Mutations in a nanobody designed against a PqqD family protein

The target is an 89-residue PqqD family protein, or one domain of it, from a Deltaproteobacteria bacterium. Its site combines helices, a short stretch of strand and adjoining loops, and presents nonpolar, polar and acidic side chains.

Target sequence: MDPTLMNRLKDIAVSESGFLFDPYSGSTFNTNDTGRLILQLLKEGKDIETIQSEIRNFFTITEEDIRSDIYEFINLLKEAELLPKSFLF

Starting nanobody: QVKLEESGGGLVQAGGSLRLSCAASERNLSGYTIAWFRQAPGAEREFVAVIKWYSGRTYYADSVKGRFTISRDNAKVTVYLQMNNLKREDTAVYFCAVIDSFLTRRAAEDYDYWGQGTQVTVSS

The two are predicted to dock like this:
């Protein structure tokens, strides 16, 4: 992961209610516990495989769609300008 | 707390159509996954269709693909199930259910809030 992206991700403020704020752009976004967990793992520099595994374990999920669901959330963050459009795992 | 109210059930001839509605009390369903399940007498609840509120992406049980369509109306905070070409085996009580998660869920035990159900009866 790009070190500059890592620093920007670490600066995104996350409330317990799921409110996200990027102090650099002023962008905001609201998410739920699932989105908070994904964002926390992104801030820790985890790759897609690790994030998928932790989501499966935390929610005790056997579904095969978890990876697709993670990519959809990432796209929502890109649309909200909380991640650059060029972001890749 | 999310309260759900189903409507639109009834008696219909085989080959006919019905549209079920599920109205939610929650003003904002961002982050929710909403599904329809059905239960025939003496059977367990069976997954029918699911929609992810964020993306609008949908998934269906194989038994209803091509005949049923799940959709949403953001302004009315309502989810619909359009059922076409109904068959006798579609006879069941239909329930809507929600969970505050954008993860795709097809198992009934994963859903937190349920409506009271609406009866659909398909006659030959």
């Amino acid at each position: 992961m790009d070190p500059t992206l890592m620093n920007r991700l670490k600066d995104i403020a996350v409330s317990e209610s799921g409110f996200l704020f990027d102090p650099y752009s002023g962008s905001t976004f609201n998410t739920n516990d699932t989105g908070r967990l994904i964002l926390q793992l992104l801030k820790e520099g985890k790759d897609i495989e690790t994030i998928q595994s932790e989501i499966r374990n935390f929610f005790t999920i056997t579904e095969e769609d978890i990876r697709s669901d993670i990519y959809e959330f990432i796209n929502l963050l890109k649309e909200a300008e909380l991640l650059p459009k060029s972001f890749l795992f | 707390q999310v309260k759900l109210e189903e409507s639109g059930g009834g008696l219909v001839q085989a080959g006919g159509s019905l549209r079920l509605s599920c109205a939610a009390s929650e003003r904002n369903l961002s982050g929710y996954t909403i599904a329809w399940f059905r239960q025939a007498p003496g059977a367990e609840r069976e997954f029918v269709a699911v929609i992810k509120w964020y993306s609008g992406r949908t998934y269906y049980a194989d038994s209803v693909k091509g005949r049923f369509t799940i959709s949403r109306d953001n302004a009315k905070v309502t989810v619909y199930l359009q059922m076409n070409n109904l068959k006798r085996e579609d006879t069941a009580v239909y329930f809507c259910a929600v969970i505050d998660s954008f993860l795709t869920r097809r198992a009934a035990e994963d859903y937190d809030y349920w409506g009271q159900g609406t009866q659909v009866t398909v006659s030959s």

All structures and binding effects described here come from computation, and none has been tested experimentally. Residues are numbered sequentially along each chain, without an antibody numbering scheme.

In the starting design, the nanobody's CDR3 loop lays Phe102 and Leu103 against a patch that includes target Thr34, Ile38, Ile55, Phe59 and Phe73. CDR2 faces target Asp69, Glu72 and Leu76, and CDR1 reaches target Asn32. Each mutant is made from, and compared with, the current lead, which is the best design so far.

Mutating arginine 105 to valine in CDR3 gives a far better predicted binder. The arginine packs against target Ile61, whereas the valine only grazes target Phe59. Elsewhere, nanobody Tyr54 and Ile99 gain packing on target Phe29 and Phe59, respectively, and nanobody Asp110 hydrogen-bonds to the backbone of target Thr60. The smaller side chain may let the loop settle closer. This mutant becomes the current lead.

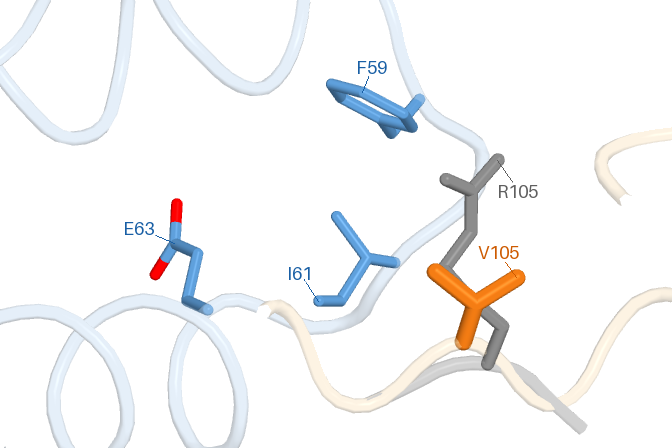
Arginine 105 to valine near target Phe59, Ile61 and Glu63, with the old side chain gray, the new one orange and target residues blue. Only one of the repeated predictions is pictured each time, with dashes for its possible hydrogen bonds; some don't hold up in repeat predictions, and the text doesn't count them.

With glycine 31 to leucine in CDR1 and alanine 107 to valine in CDR3, the next mutant outperforms the lead in silico. Position 31 trades a backbone hydrogen bond to target Asn32 for packing on target Thr31 and Asn32. Position 107 rests on target Thr60 before and after, while nanobody Tyr54 leaves target Phe29. Added nonpolar surface plausibly helps, though neither mutation can be credited alone. Both are kept.

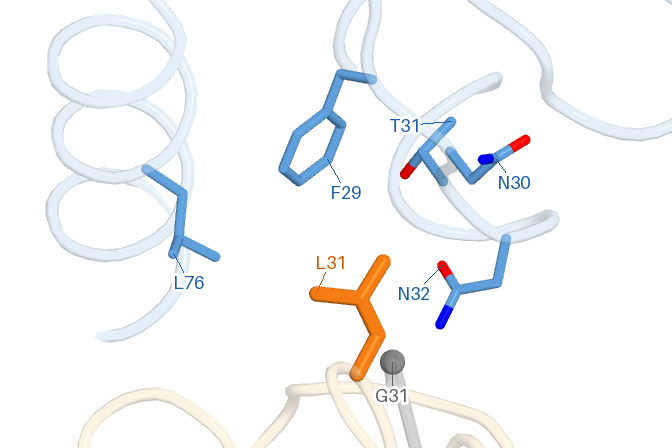
Glycine 31 to leucine, with target Phe29, Thr31, Asn32 and Leu76.

Serine 30 to arginine, in CDR1, is predicted to be helpful and joins the lead. Neither side chain makes a steady contact with the target in this comparison, so the contacts do not explain the gain.

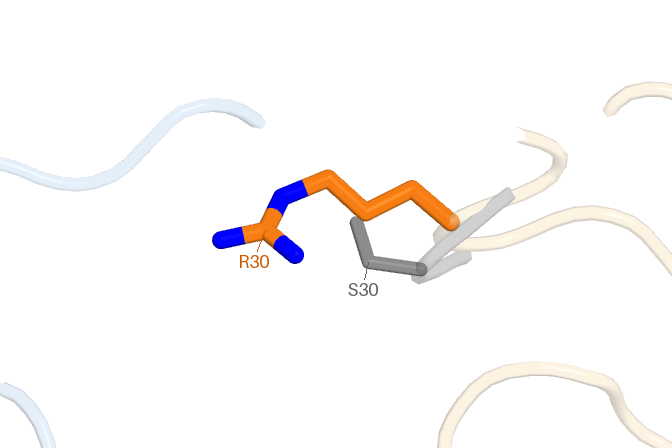
Serine 30 to arginine, with no target residue close enough to draw.

Combining leucine 103 to phenylalanine with arginine 106 to tyrosine in CDR3 ranks far worse. The phenylalanine keeps the leucine's contacts with target Thr34, Phe59 and Asp69 and adds Ile55, Ile61 and Ile70. At position 106, however, a salt bridge to target Asp65 becomes a hydrogen bond. Nanobody Ile99 and Asp110 also stop packing on target Phe59, and nanobody Ser101 loses its bond to target Thr34. Crowding, lost charge or both could be responsible, and the pair is dropped.

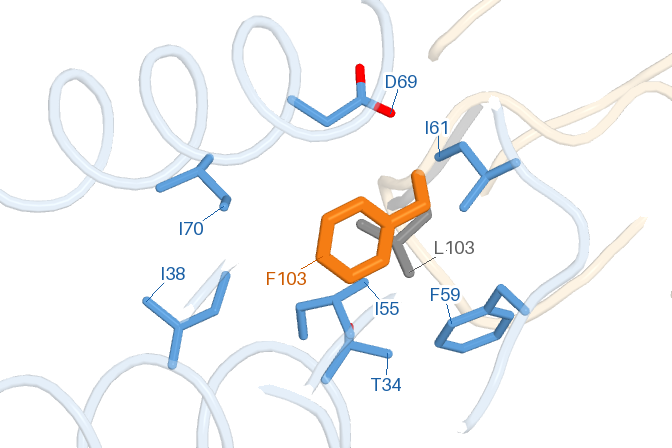
Leucine 103 to phenylalanine among target Thr34, Ile55, Phe59, Ile61, Asp69 and Ile70.

A mutant carrying leucine 31 to serine and aspartate 110 to glutamate is expected to be a much weaker binder. The serine gains a backbone hydrogen bond to target Asn32 and still packs there, but gives up target Thr31. The glutamate, in CDR3, preserves the aspartate's contacts with target Phe59 and Thr60 and adds a hydrogen bond to Thr60. Losing the leucine's bulk is a plausible but unisolated cause. The lead stays.

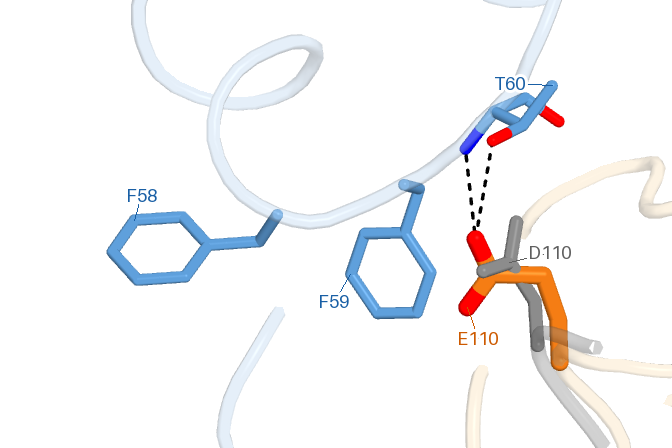
Aspartate 110 to glutamate beside target Phe58, Phe59 and Thr60.

Together, lysine 52 to isoleucine in CDR2 and isoleucine 99 to valine in CDR3 are predicted to be harmless, ranking about level with the lead. The lysine's salt bridges to target Asp69 and Glu72 disappear, and the shorter residue 99 only brushes target Phe59. Nanobody Ser101 and Val105 now pack on that ring, and nanobody Leu31 gains a backbone bond to target Asn32, which may compensate. Neither mutation is adopted.

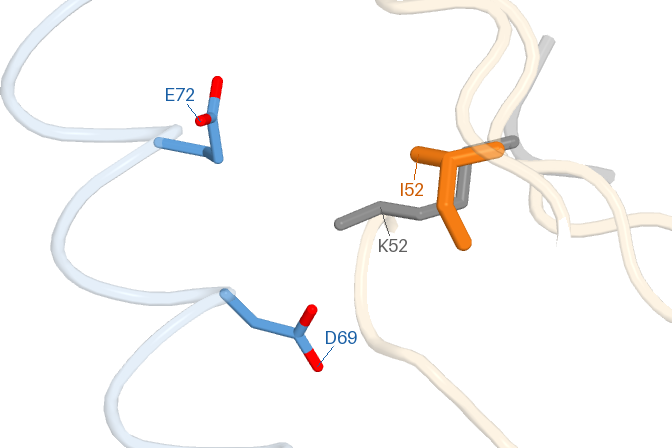
Lysine 52 to isoleucine opposite target Asp69 and Glu72.

Pairing phenylalanine 102 to valine with aspartate 110 to glutamate yields a better predicted binder. The valine gives up target Asn32, Ile38 and Phe73, but still packs on Thr34 and Gly35 and gains a backbone hydrogen bond to Thr34. Residue 110 keeps its bond to the target Thr60 backbone, although it and nanobody Ile99 leave target Phe59. Nanobody Leu31, Ser55 and Asp100 gain packing on target Phe29, Glu72 and Asn32, respectively. A smaller residue 102 may allow a closer fit, but the credit belongs to the pair, which enters the lead.

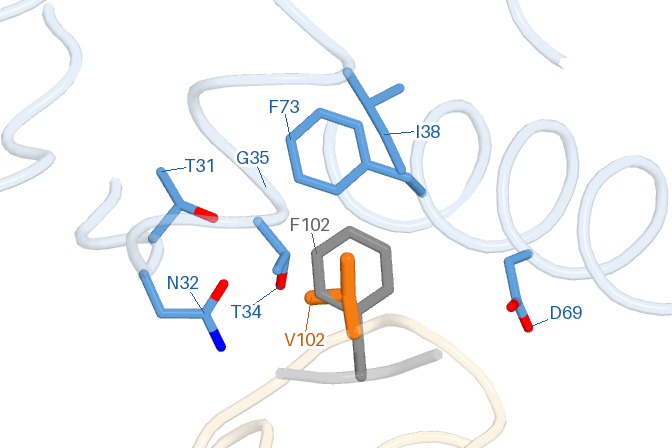
Phenylalanine 102 to valine near target Asn32, Thr34, Gly35, Ile38 and Phe73.

Threonine 104 to lysine, in CDR3, underperforms heavily in silico and is discarded. The threonine packs on target Asp65 and hydrogen-bonds to target Asp69 through both backbone and side chain. The mutant cannot be placed reliably on the target, which suggests that a long side chain fits poorly here despite its complementary charge.

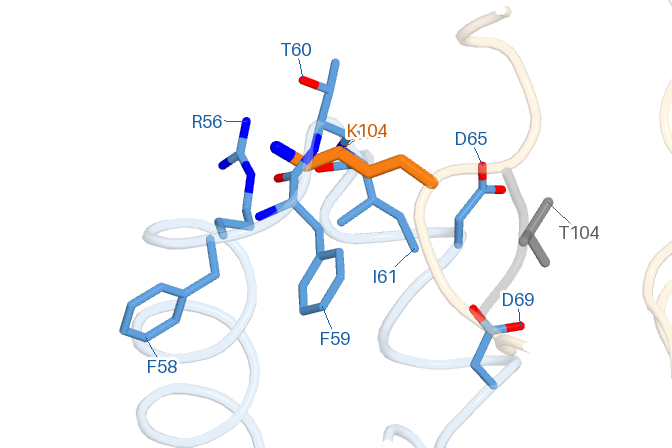
Threonine 104 to lysine, overlaid on the earlier design's pose, with target Ile61, Asp65 and Asp69.

On its own, arginine 106 to tyrosine is predicted to be very harmful. The tyrosine packs on and hydrogen-bonds to target Asp65 but cannot form the arginine's salt bridge. Nanobody Lys52 also loses its salt bridges, although nanobody Arg57 gains one to target Asp69. Positive charge at 106 appears important, and this mutation could account for the earlier drop alongside Phe103. Arginine stays.

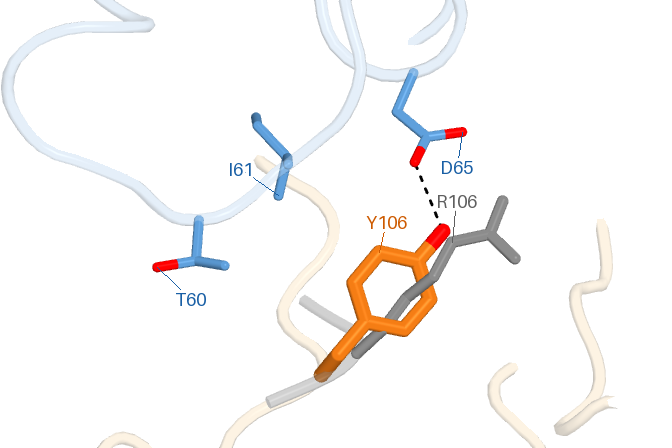
Arginine 106 to tyrosine near target Thr60, Ile61 and Asp65.

Leucine 31 to phenylalanine with threonine 104 to alanine ranks far worse and is not kept. In the lead, the leucine lies on target Phe29, Thr31 and Asn32, and the threonine engages target Asp65 and Asp69. The mutant's binding position is too uncertain to assign contacts, so the larger ring and the missing hydroxyl both remain possible causes.

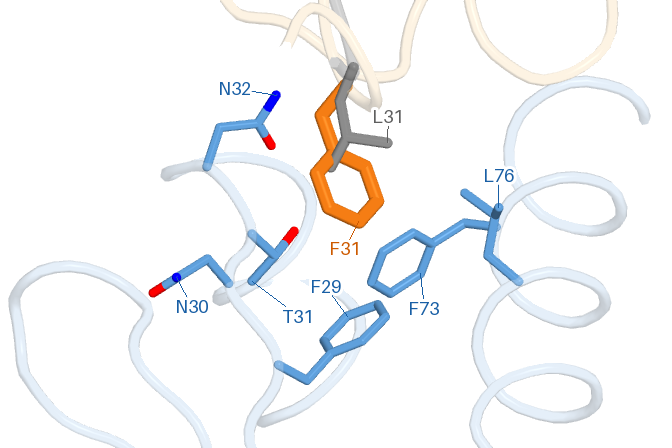
Leucine 31 to phenylalanine near target Phe29, Thr31, Asn32 and Leu76.

Aspartate 100 to tyrosine, in CDR3, makes a far poorer predicted binder. The aspartate packs on and hydrogen-bonds to target Asn32, while the tyrosine reaches target Asn30 and Thr31 instead. Nanobody Arg30 loses a bond that it makes to the target Asn30 backbone in the lead, and nanobody Lys52 loses its salt bridges. The ring seems to displace neighboring contacts, and the lead is unchanged.

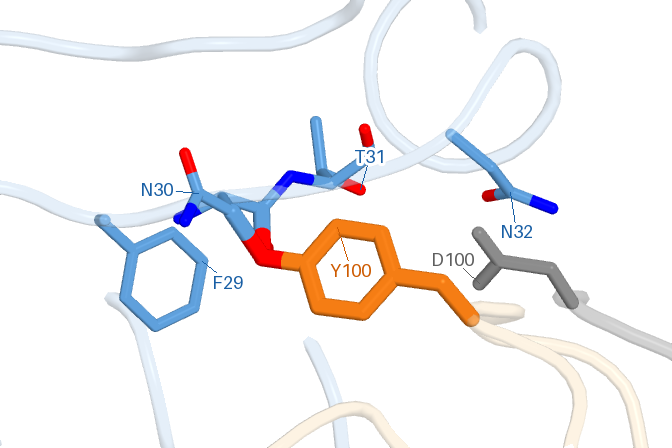
Aspartate 100 to tyrosine beside target Phe29, Asn30, Thr31 and Asn32.

Changing threonine 104 to serine is expected to weaken binding greatly. Hydrogen bonding to target Asp69 survives, but packing on target Asp65 does not. Nanobody Arg106 loses its salt bridge to Asp65, and nanobody Leu103 and Val107 stop packing on target Asp69 and Thr60, respectively. The threonine's methyl group probably helps seat this part of the loop, and threonine is retained.

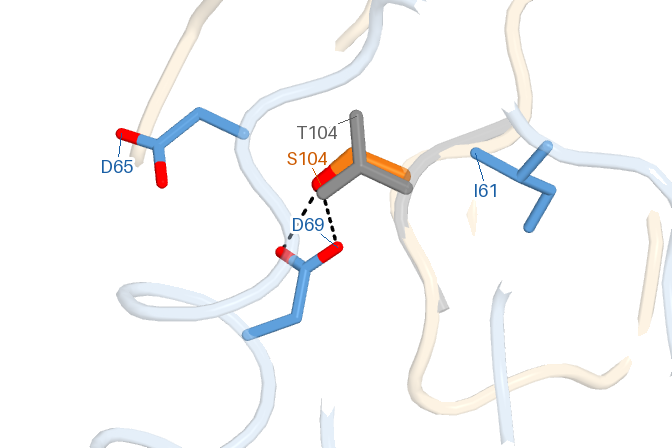
Threonine 104 to serine, with target Ile61, Asp65 and Asp69.

Arginine 57 to lysine, in CDR2, leaves predicted binding about the same. The arginine only skims target Glu72, and the lysine lightly touches Ser68 and Glu72, while nanobody Tyr59 gains a hydrogen bond to target Ser68. This peripheral position seems to accept either basic residue. The lead keeps arginine.

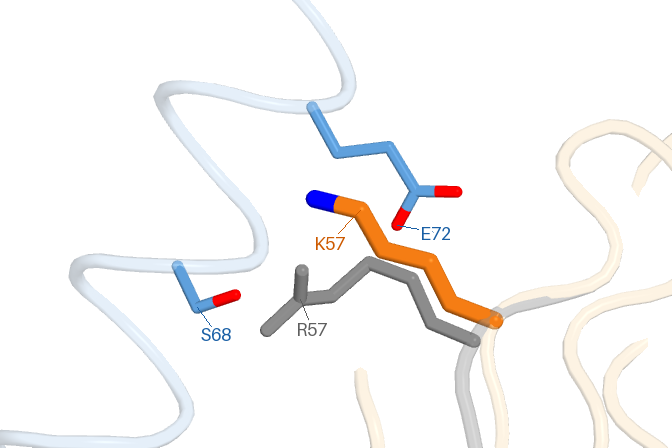
Arginine 57 to lysine near target Ser68 and Glu72.

The mutant with isoleucine 99 to proline and glutamate 110 to aspartate falls far below the lead in silico and is set aside. Position 99 has no steady target contact either way, and residue 110 loses its bond to the target Thr60 backbone. The nanobody shifts, pulling its Leu31 off target Phe29 and Thr31. Aspartate made the Thr60 bond in earlier leads, so proline may be distorting CDR3, but the effects are not separated.

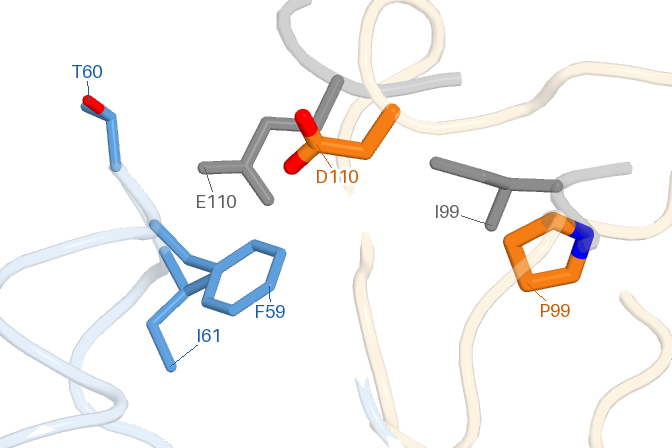
Glutamate 110 to aspartate and isoleucine 99 to proline, with target Phe59, Thr60 and Ile61.

Serine 101 to histidine, in CDR3, is predicted to do considerable harm and is not adopted. A hydrogen bond to target Thr34 gives way to packing on Thr34 and Phe59. Nanobody Arg30, Lys52 and Glu110 lose polar contacts with target Asn30, Glu72 and Thr60, respectively, suggesting that the ring is too large here.

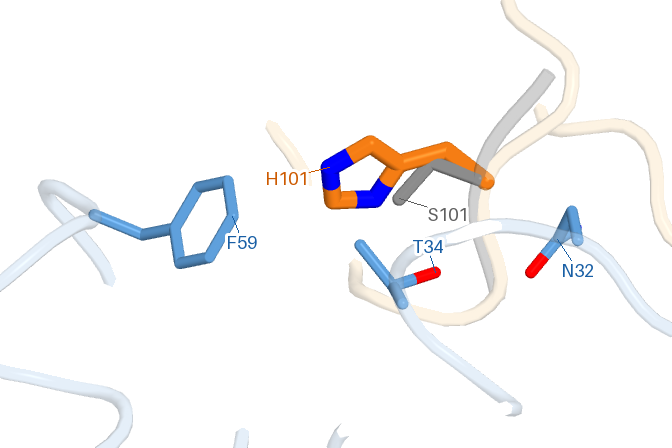
Serine 101 to histidine among target Asn32, Thr34 and Phe59.

Serine 101 to isoleucine ranks far worse, and the serine stays. The isoleucine likewise replaces the hydrogen bond with packing on target Thr34 and Phe59. Neighboring nanobody Val102 loses its backbone bond to target Thr34 and its contact with Gly35. Both replacements point to a need for a small hydrogen-bonding residue.

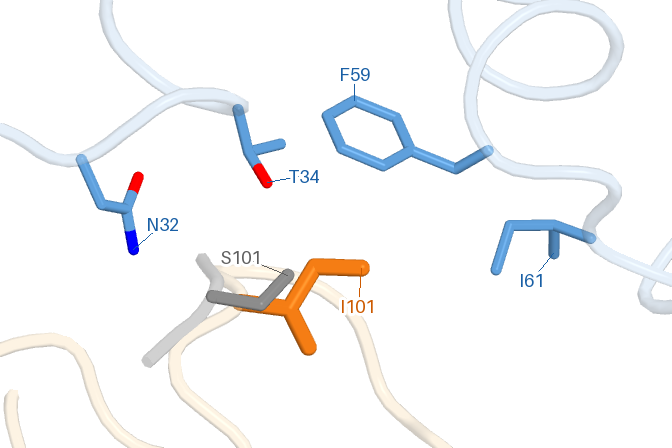
Serine 101 to isoleucine near target Asn32, Thr34, Phe59 and Ile61.

The best design carries Arg30, Leu31, Val102, Val105, Val107 and Glu110. It is a far better predicted binder than the starting nanobody, and its interface is modelled with confidence.

Final nanobody: QVKLEESGGGLVQAGGSLRLSCAASERNLRLYTIAWFRQAPGAEREFVAVIKWYSGRTYYADSVKGRFTISRDNAKVTVYLQMNNLKREDTAVYFCAVIDSVLTVRVAEEYDYWGQGTQVTVSS

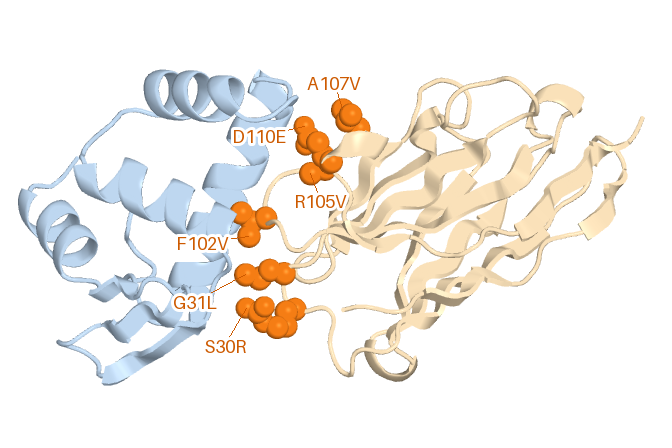
The final complex, with the target pale blue, the nanobody pale orange and side chains that differ from the start as orange spheres.

For this target, the predictions favor a compact CDR3 with well-placed polar groups. Nanobody Asp100 bonds to target Asn32, Ser101 to target Thr34, Thr104 to target Asp69, and Arg106 supplies positive charge to target Asp65. Around them, the predictions favor valine over arginine at nanobody position 105, and the best design uses aliphatic side chains: Val102 on target Thr34 and Gly35, Leu103 on target Ile55, Phe59 and Ile61, Val107 on target Thr60, and Leu31 on target Phe29, Thr31 and Asn32. Support for those four comes from paired mutations. Arginine is favored at nanobody position 30, while positions 52 and 57 appear more tolerant. The changes to avoid are bulky residues at nanobody positions 100 and 101, a longer or smaller side chain at 104, loss of the charge at 106 and, less certainly, proline at 99.